# Substitutions in a nanobody directed at NIF3

How does a small binder grip a surface where greasy side chains, charges and exposed backbone lie side by side? Nonpolar groups favor burial, but burying a polar group is costly unless it finds a partner. A site built from helices, loops and a strand poses this problem on our target, the NGG1p interacting factor NIF3 from the Cyanobacteriota/Melainabacteria group.

Target sequence: MTKQRNYKLVVFVPQSHLELVRIALCKAGAGQIGKKYDNCTFMSPGIGTFQPLKGVKPFLGRQGKIERVGEARLETIVPANKIKKIIAAMKKVHPYEEAAYDVYKLENY

Starting nanobody: QVQLVESGGGLVQAGGSLRLSCAASGSISGLANAGWYRQAPGKQRELVAAIIKKGNIKYADSVKGRFTLSRDNAKNTVYLQMNSLKPEDTAVYYCNVFLGKDYWGQGTQVTVSS

The predicted pose of the binder on its target:
Amino acid sequence: MTKQRNYKLVVFVPQSHLELVRIALCKAGAGQIGKKYDNCTFMSPGIGTFQPLKGVKPFLGRQGKIERVGEARLETIVPANKIKKIIAAMKKVHPYEEAAYDVYKLENY
Amino acid sequence: QVQLVESGGGLVQAGGSLRLSCAASGSISGLANAGWYRQAPGKQRELVAAIIKKGNIKYADSVKGRFTLSRDNAKNTVYLQMNSLKPEDTAVYYCNVFLGKDYWGQGTQVTVSS
């Protein structure tokens, strides 16, 4: 049988929406380990930075000024066959229109 | 800069009602993401009710059917109507508005006596 390929999904989330995004990811199939554990995620607090560029109308900050915001790094394991569904569920509740997230392939050992 | 002004907390008997208000002012063009959170002593802050993307409203399971979140976009104000209050609803209630980052109110105490 072919082993299921997994990804690591990392999402950067404001604290107010952290639990909403965590629940949305897990309901869509993220965070399952060995059919024995569900809702498996890891969260770490941090500070994100960004600088709005010319022609952008930011909600926060001023064009040309670096902004710093408190947020969480939320990460979880995702089956490859569910990645698109899980990302879509995350975007539905994430407060940014352009949510910051990354997808990493995982090796099978 | 965004300022949040909370009102409406207080002491009430079990079964009673309270209405919380949070008015947002400053450089603001609407309340697309706004809501209420609460924190009881020794507990983590938890979501009570929030407006999320596309106007959908999320409620904590413990308050569904008893609390109603609403907003007045012309006044940039979000309301929490709390009915059938229980002693376990006792907490400090915080207004939250998300506008590129989180803004929090100072908190208002709600105390429900048995």
């Amino acid at each position: 049988m072919t082993k299921q390929r997994n990804y690591k999904l990392v999402v950067f989330v404001p604290q107010s929406h952290l639990e909403l995004v965590r629940i949305a990811l897990c309901k869509a199939g993220a965070g399952q380990i060995g059919k024995k554990y569900d809702n498996c995620t890891f969260m770490s607090p941090g500070i994100g930075t960004f600088q709005p560029l010319k022609g952008v109308k930011p909600f926060l900050g001023r064009q040309g000024k670096i902004e710093r915001v408190g947020e969480a790094r939320l990460e979880t394991i995702v089956p490859a066959n569910k990645i698109k569904k899980i990302i879509a569920a995350m975007k539905k509740v994430h407060p940014y229109e352009e949510a910051a997230y990354d997808v990493y392939k995982l090796e099978n050992y | 800069q965004v300022q949040l002004v909370e009102s409406g907390g207080g002491l009430v008997q079990a079964g009673g009602s309270l209405r919380l208000s949070c008015a947002a002012s400053g450089s603001i063009s609407g309340l697309a993401n706004a809501g209420w959170y609460r924190q009881a002593p020794g507990k983590q802050r938890e979501l009570v009710a929030a407006i999320i993307k596309k106007g959908n409203i999320k409620y904590a399971d413990s308050v569904k059917g008893r609390f109603t979140l609403s907003r007045d976009n012309a006044k940039n104000t979000v309301y929490l109507q709390m009915n059938s209050l229980k002693p376990e609803d006792t907490a400090v209630y915080y207004c939250n508005v998300f506008l590129g980052k989180d803004y929090w109110g100072q908190g208002t105490q709600v105390t429900v006596s048995s």

None of these binders has been made or assayed, so every structure and binding effect is a prediction. Numbering runs sequentially along each chain and follows no antibody scheme. Substituted residues always belong to the binder, and each design is compared with the baseline, the best design so far.

At the start, the binder's framework residues Tyr37 and Trp104 meet the target's Ser16, as does Asp102 of the binding loop CDR3. The binder's Leu47 rests against target Leu20, and its CDR2 residue Lys53 hydrogen-bonds to the target backbone at Lys91, His94 and Tyr96.

## Phenylalanine 98 to histidine, lysine 101 to arginine

Both positions lie in CDR3. Phe98 rests against the target's Pro14, His17, Pro95 and Tyr96, and Lys101 against its Leu60 and Val69. Predicted binding moves sharply downward, and no reliable complex emerges. The more polar histidine may suit this ring-lined patch poorly, but the two effects are not separated here.

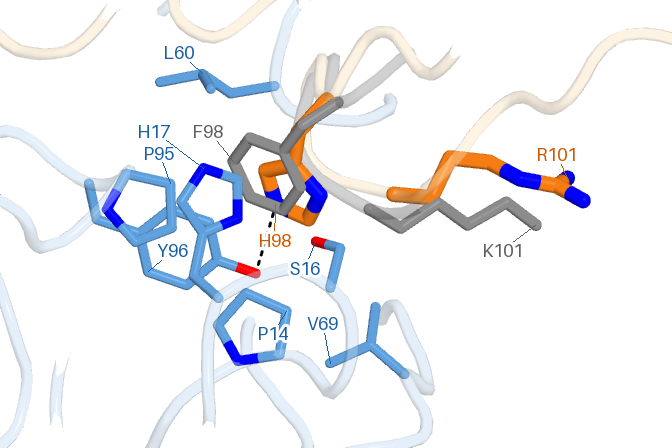
Phenylalanine 98 to histidine and lysine 101 to arginine near target Pro14, His17, Leu60 and Tyr96, with old side chains gray, new ones orange and target residues blue. Dashes in these pictures mark polar contacts in a single prediction; the discussion ignores those that don't recur across predictions.

## Phenylalanine 98 to glutamate, tyrosine 103 to histidine

Phe98 occupies that same patch, while Tyr103, also in CDR3, only grazes target Leu60. The pair is a large predicted setback, leaving the binder's placement uncertain. Burying a carboxylate beside prolines could be costly, although His103 may contribute.

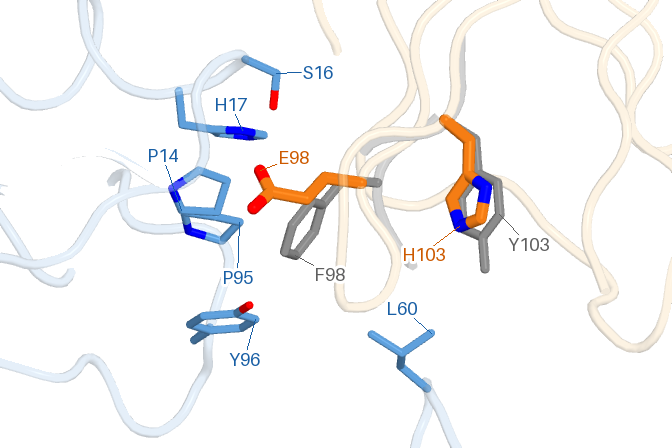
Phenylalanine 98 to glutamate and tyrosine 103 to histidine, laid onto the baseline's pose near target Pro14, Leu60, Pro95 and Tyr96.

## Isoleucine 52 to threonine, phenylalanine 98 to tryptophan, leucine 99 to asparagine, lysine 101 to arginine

Alongside the contacts of Phe98 and Lys101, Ile52 in CDR2 brushes the target's His17, Leu20 and Val93, and Leu99 in CDR3 brushes its Phe59 and Leu60. Computed affinity decreases greatly, with no dependable pose. Tryptophan may crowd the interface, and two nonpolar side chains turn polar, but no single cause can be assigned.

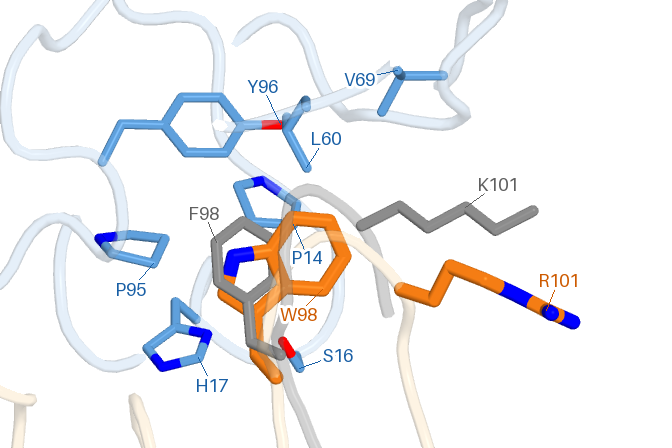
Phenylalanine 98 to tryptophan and lysine 101 to arginine near target Pro14, His17, Leu60, Val69 and Tyr96.

## Lysine 101 to arginine

Lys101 lies along the target's Leu60 and Val69. With this substitution alone, predicted affinity is maintained, and the baseline stays. Arginine, also long and positive, touches the same residues. This points to His98 as the likelier problem in the first design.

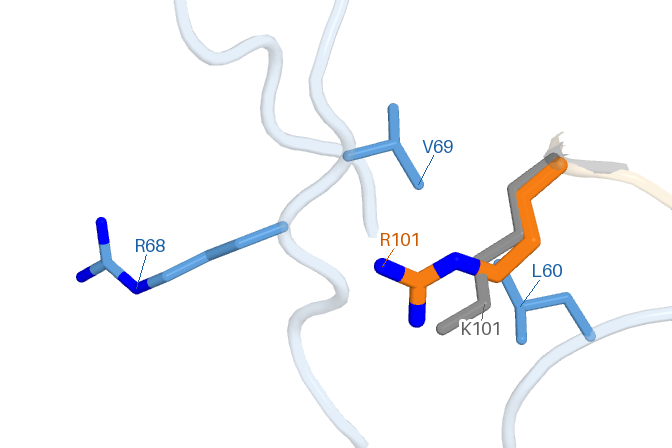
Lysine 101 to arginine beside target Leu60, Arg68 and Val69.

## Phenylalanine 98 to asparagine

This substitution removes the ring that contacts target Pro14, His17, Pro95 and Tyr96. Modelled binding moves neither up nor down, so the baseline is unchanged. Asn98 keeps only Pro14, but the binder's Asn33 in CDR1 now touches target Pro95 and hydrogen-bonds to its backbone, plausibly compensating. Polarity alone therefore cannot explain the earlier losses.

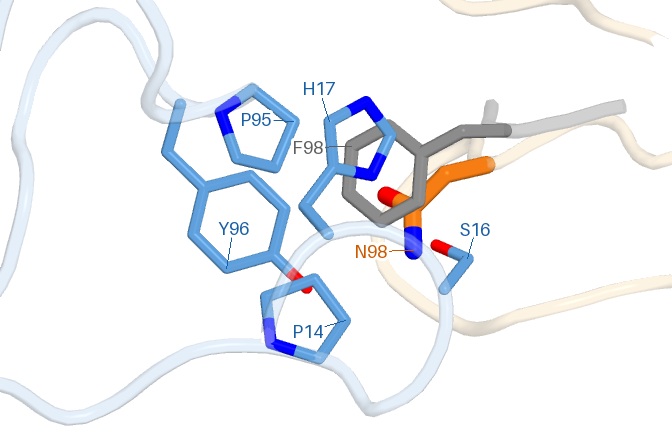
Phenylalanine 98 to asparagine among target Pro14, His17, Pro95 and Tyr96.

## Lysine 58 to glutamate, phenylalanine 98 to asparagine, glycine 100 to histidine, lysine 101 to arginine

Lys58 in CDR2 touches target Leu20, and the backbone of Gly100 in CDR3 hydrogen-bonds to target Tyr96. Phe98 and Lys101 hold their starting contacts. The set is a predicted improvement and becomes the baseline.

Glu58 still touches Leu20, and Asn98 meets Pro14 and Pro95. His100 lies against the target's Phe50, Pro58, Phe59 and Tyr96 and hydrogen-bonds to the Pro58 backbone. Arg101 forms a salt bridge with target Glu67 and bonds to the Arg68 backbone. The binder's Asn33 again engages Pro95. These contacts may all help, but none can be credited alone.

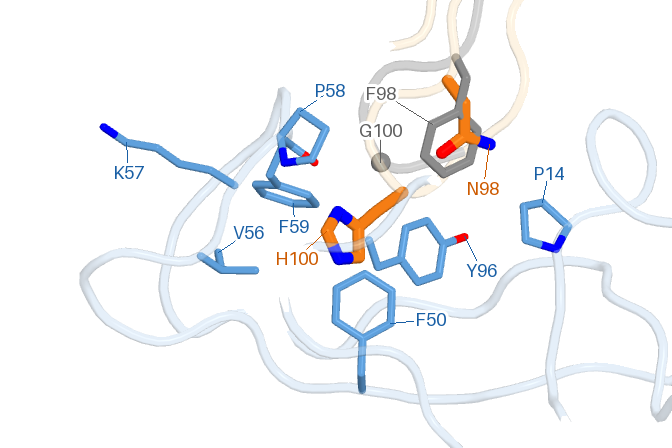
Glycine 100 to histidine and phenylalanine 98 to asparagine near target Pro14, Phe50, Pro58, Phe59 and Tyr96.

## Asparagine 33 to arginine, leucine 99 to valine

Asn33 holds its hydrogen bond to target Pro95, and Leu99 now rests against the target's Pro58, Phe59 and Leu60. Expected affinity decreases steeply, and the complex cannot be modelled reliably. Arginine may be too long to replace that close bond, and valine may fall short of the nonpolar patch.

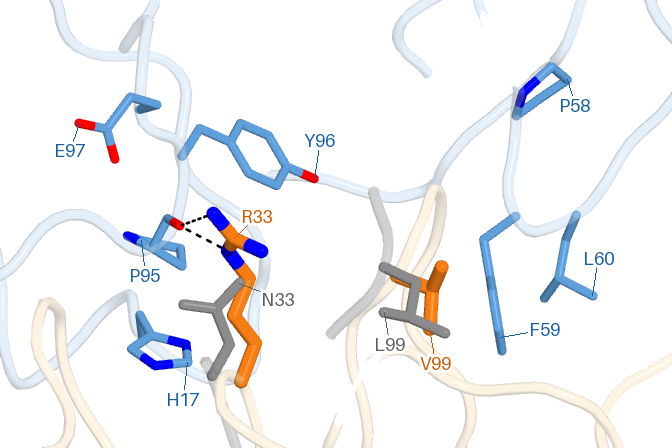
Asparagine 33 to arginine and leucine 99 to valine near target Phe59, Leu60 and Pro95.

## Asparagine 98 to phenylalanine, leucine 99 to lysine

Asn98 touches target Pro14 and Pro95, while Leu99 covers Pro58, Phe59 and Leu60. This variant's predicted affinity is far lower. Phe98 regains its original contacts, but the binder's Asn33 loses its bond to Pro95, and Lys99 only skims Phe59 and Leu60. Since the two residues at 98 performed alike earlier, the charge at 99 is a reasonable suspect, though not an isolated one.

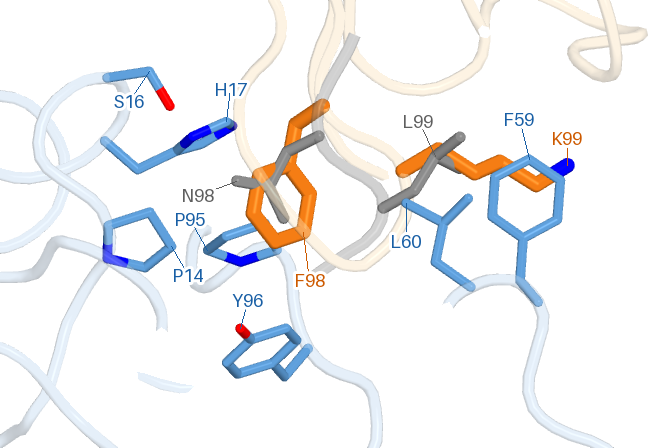
Asparagine 98 to phenylalanine and leucine 99 to lysine near target Pro14, Phe59, Leu60 and Tyr96.

## Leucine 99 to isoleucine, histidine 100 to glycine

Leu99 and His100 together cover the target loop from Pro58 to Leu60, with His100 also reaching Phe50 and Tyr96. Per the model, binding moves upward, giving a new baseline.

Ile99 makes only light contact with Phe59 and Leu60, and Gly100 recovers its backbone bond to Tyr96. The binder's Lys53 gives up its Lys92 contact and Tyr96 bond to meet target Pro95 and Glu97, while its Glu58 reaches Val93. The binder may sit more comfortably overall, and the many contacts of His100 are evidently dispensable.

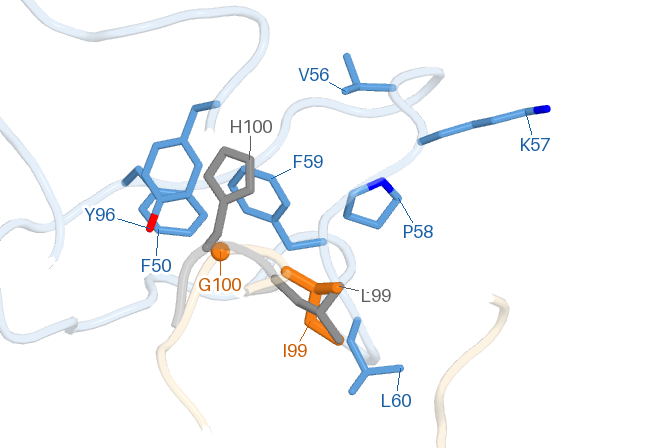
Histidine 100 to glycine and leucine 99 to isoleucine near target Phe50, Pro58, Phe59, Leu60 and Tyr96.

## Asparagine 33 to serine, isoleucine 52 to leucine

Asn33 bonds to target Pro95, and Ile52 sits against His17 and Val93. The pair is a setback for predicted binding. Ser33 bonds to His17 instead, Leu52 exchanges His17 for Leu20, and the binder's Glu58 loses Val93. Either the missing Pro95 bond or the altered nonpolar fit could be responsible.

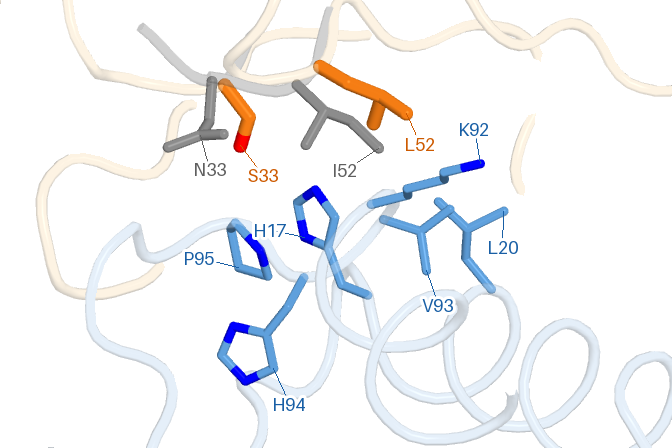
Isoleucine 52 to leucine and asparagine 33 to serine near target His17, Leu20, Val93 and Pro95.

## Serine 27 to lysine, isoleucine 52 to phenylalanine, arginine 101 to leucine, tyrosine 103 to tryptophan

Ser27 in CDR1 has no stable target contact. Ile52 meets target His17 and Val93, Arg101 bonds to the Arg68 backbone, and Tyr103 grazes Leu60. Computed affinity decreases drastically, and no trustworthy pose is found. Leucine cannot supply arginine's side-chain hydrogen bonds and Phe52 may be too bulky, but four substitutions obscure the cause.

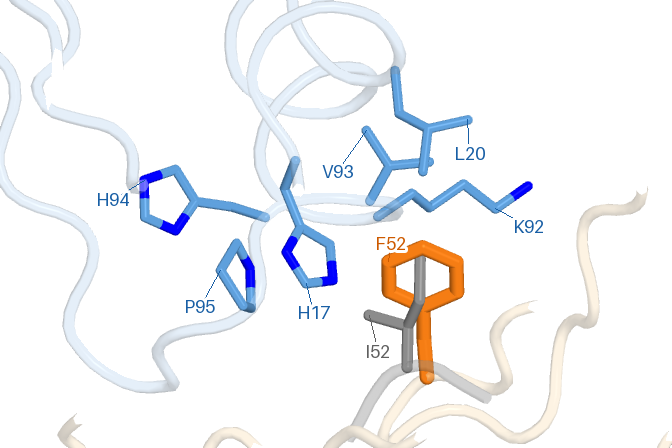
Isoleucine 52 to phenylalanine near target His17, Leu20 and Val93.

## Asparagine 96 to aspartate

The binder's Asn96, at the base of CDR3, lightly touches the target's Ser16 and His17. The variant's predicted affinity falls sharply, with no well-defined complex. Aspartate is nearly the same shape, so the likely cause is its negative charge or the loss of the amide's hydrogen-bond donor in a sheltered spot.

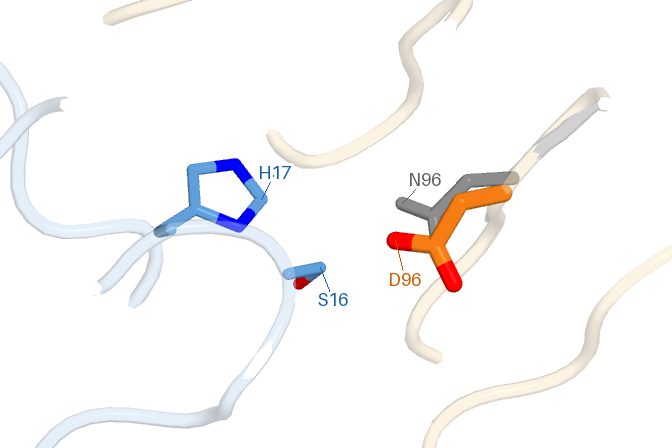
Asparagine 96 to aspartate, laid onto the baseline's pose beside target Ser16 and His17.

## Glycine 55 to threonine

Gly55 in CDR2 makes no lasting contact with the target. Modelled binding moves upward, and this design becomes the baseline. Thr55 makes no lasting contact either, but the neighboring Asn56 now touches target Lys92 and hydrogen-bonds to its backbone. Replacing a flexible glycine probably steadies or reshapes the loop.

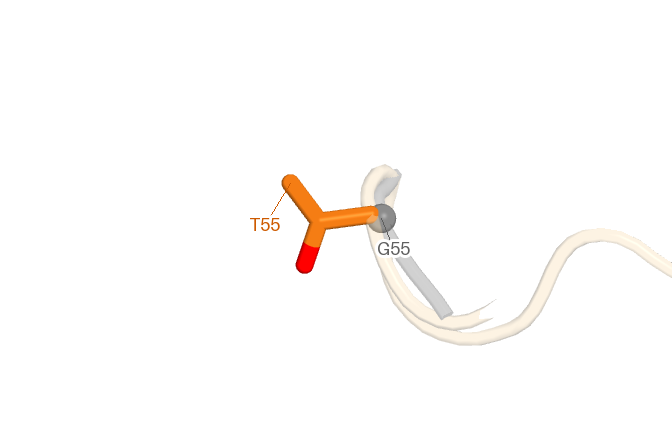
Glycine 55 to threonine, with no target residue near enough to be drawn.

## Asparagine 56 to aspartate, glycine 100 to valine

Asn56 bonds to the backbone of target Lys92, and Gly100 to target Tyr96. Together the substitutions are a major predicted setback. Asp56 loses its bond and scarcely reaches Lys92, as might be expected if a backbone carbonyl needs a donor. Val100 keeps the Tyr96 bond and adds Phe50 and Phe59, but its branched side chain could strain the loop.

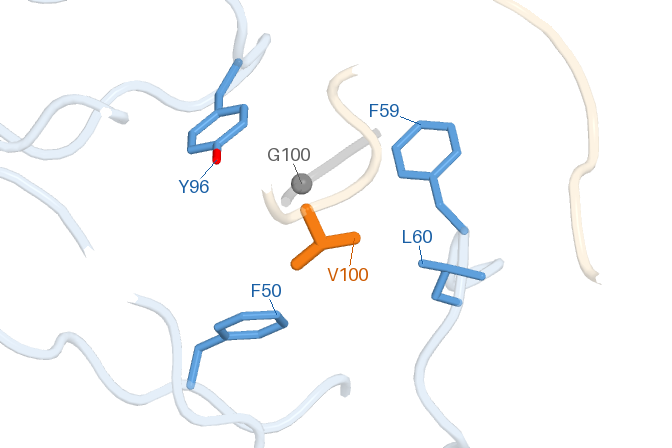
Glycine 100 to valine near target Phe50, Phe59, Leu60 and Tyr96.

## Isoleucine 99 to leucine

Ile99 now rests against target Phe59. Expected affinity is maintained, and the baseline keeps isoleucine. Leu99 retains Phe59 and adds a backbone-to-backbone bond with Leu60. The isomers seem interchangeable, suggesting that the earlier gain from Ile99 with Gly100 owed more to the glycine.

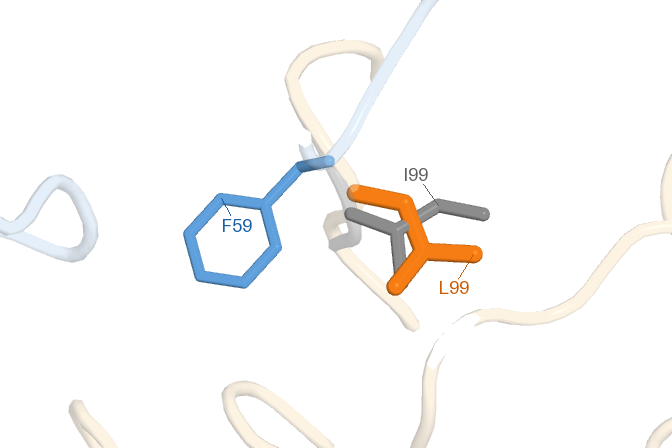
Isoleucine 99 to leucine beside target Phe59.

## Aspartate 102 to glutamate

Asp102 hydrogen-bonds to both the side chain and the backbone of target Ser16. The variant's predicted affinity decreases. Glu102 reaches Pro14 and keeps the side-chain bond but loses the backbone one. The binder's Gly100 also loses its Tyr96 bond, and its Arg101 lets go of Leu60 and Arg68. One extra methylene apparently displaces this stretch of CDR3.

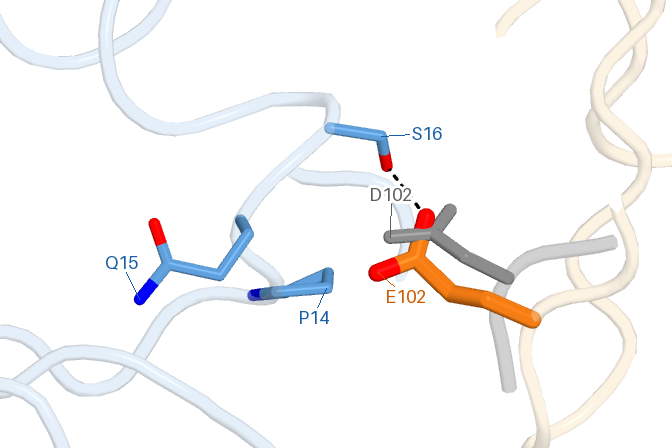
Aspartate 102 to glutamate beside target Pro14, Gln15 and Ser16.

## Alanine 32 to asparagine

Ala32 in CDR1 has no steady partner on the target. Computed binding moves neither up nor down, so the baseline stands. Asn32 finds no partner either, which probably explains the tolerance.

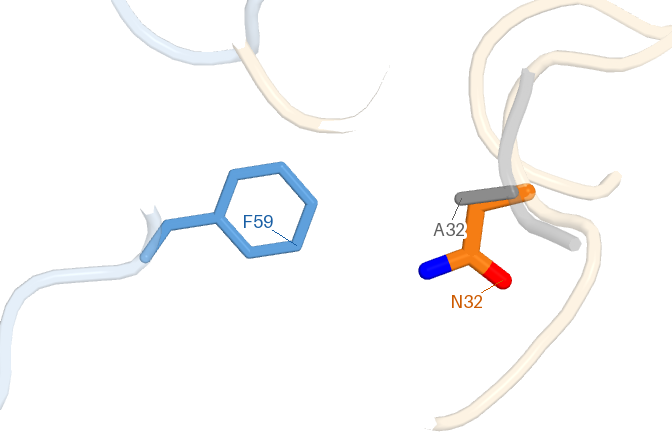
Alanine 32 to asparagine, with target Phe59 nearby.

## Serine 29 to proline, asparagine 98 to proline

Ser29 in CDR1 makes no persistent contact, and Asn98 now only brushes target Pro14, Ser16, His17 and Tyr96. The pair is a setback for modelled binding. Pro29 gains Phe59 and Pro98 meets His17, so the contacts do not explain the loss. Either proline might constrain its loop unfavorably.

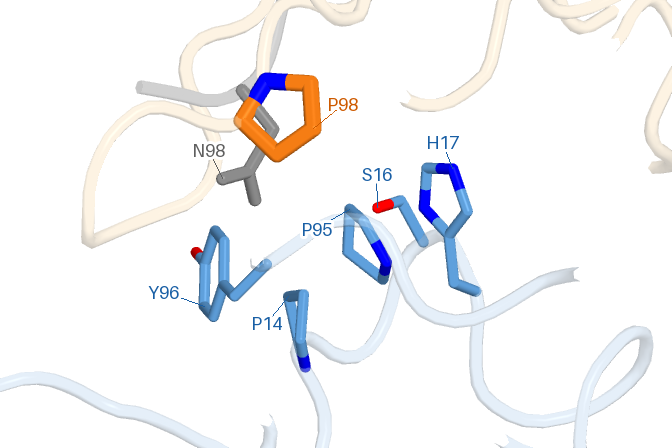
Asparagine 98 to proline among target Pro14, Ser16, His17, Pro95 and Tyr96.

## What the target asks of a binder

The best design carries glycine 55 to threonine, lysine 58 to glutamate, phenylalanine 98 to asparagine, leucine 99 to isoleucine and lysine 101 to arginine. It is predicted to bind far better than the start, with a confidently modelled interface.

Final nanobody: QVQLVESGGGLVQAGGSLRLSCAASGSISGLANAGWYRQAPGKQRELVAAIIKKTNIEYADSVKGRFTLSRDNAKNTVYLQMNSLKPEDTAVYYCNVNIGRDYWGQGTQVTVSS

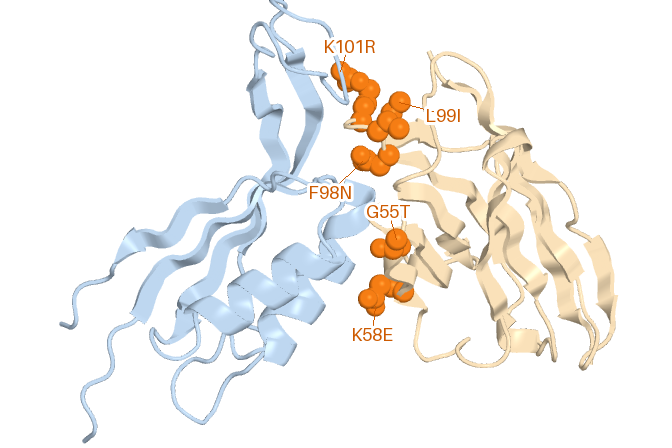
The whole final complex, with the target pale blue, the binder pale orange and side chains that differ from the start as orange spheres.

The predictions favor well-placed hydrogen bonds to the target's backbone. Target Ser16 is held by the binder's Tyr37, Trp104 and a short carboxylate at 102. The target segment from Lys91 to Tyr96 is met by Lys53, the amides of Asn33 and Asn56, and the backbone of Gly100. Threonine at 55 appears to support the Asn56 contact indirectly.

Medium-sized aliphatic side chains suit the nonpolar patches: the binder's Leu47 against Leu20, Ile52 against His17 and Val93, and isoleucine or leucine at 99 against Phe59. Glu58 also lies against Leu20 and Val93, though its own contribution is not isolated. Position 101 accepts a long, positive side chain, and 98 accepts asparagine or phenylalanine.

The clearest substitutions to avoid are aspartate at binder position 96 and glutamate at 102. Evidence from combined substitutions also argues, less firmly, against histidine, glutamate, tryptophan or proline at 98, polar or shorter residues at 99, aspartate at 56, valine at 100, and replacing Asn33 or Ile52. Throughout, the predictions favor preserving the fit of the loops over simply adding contacts.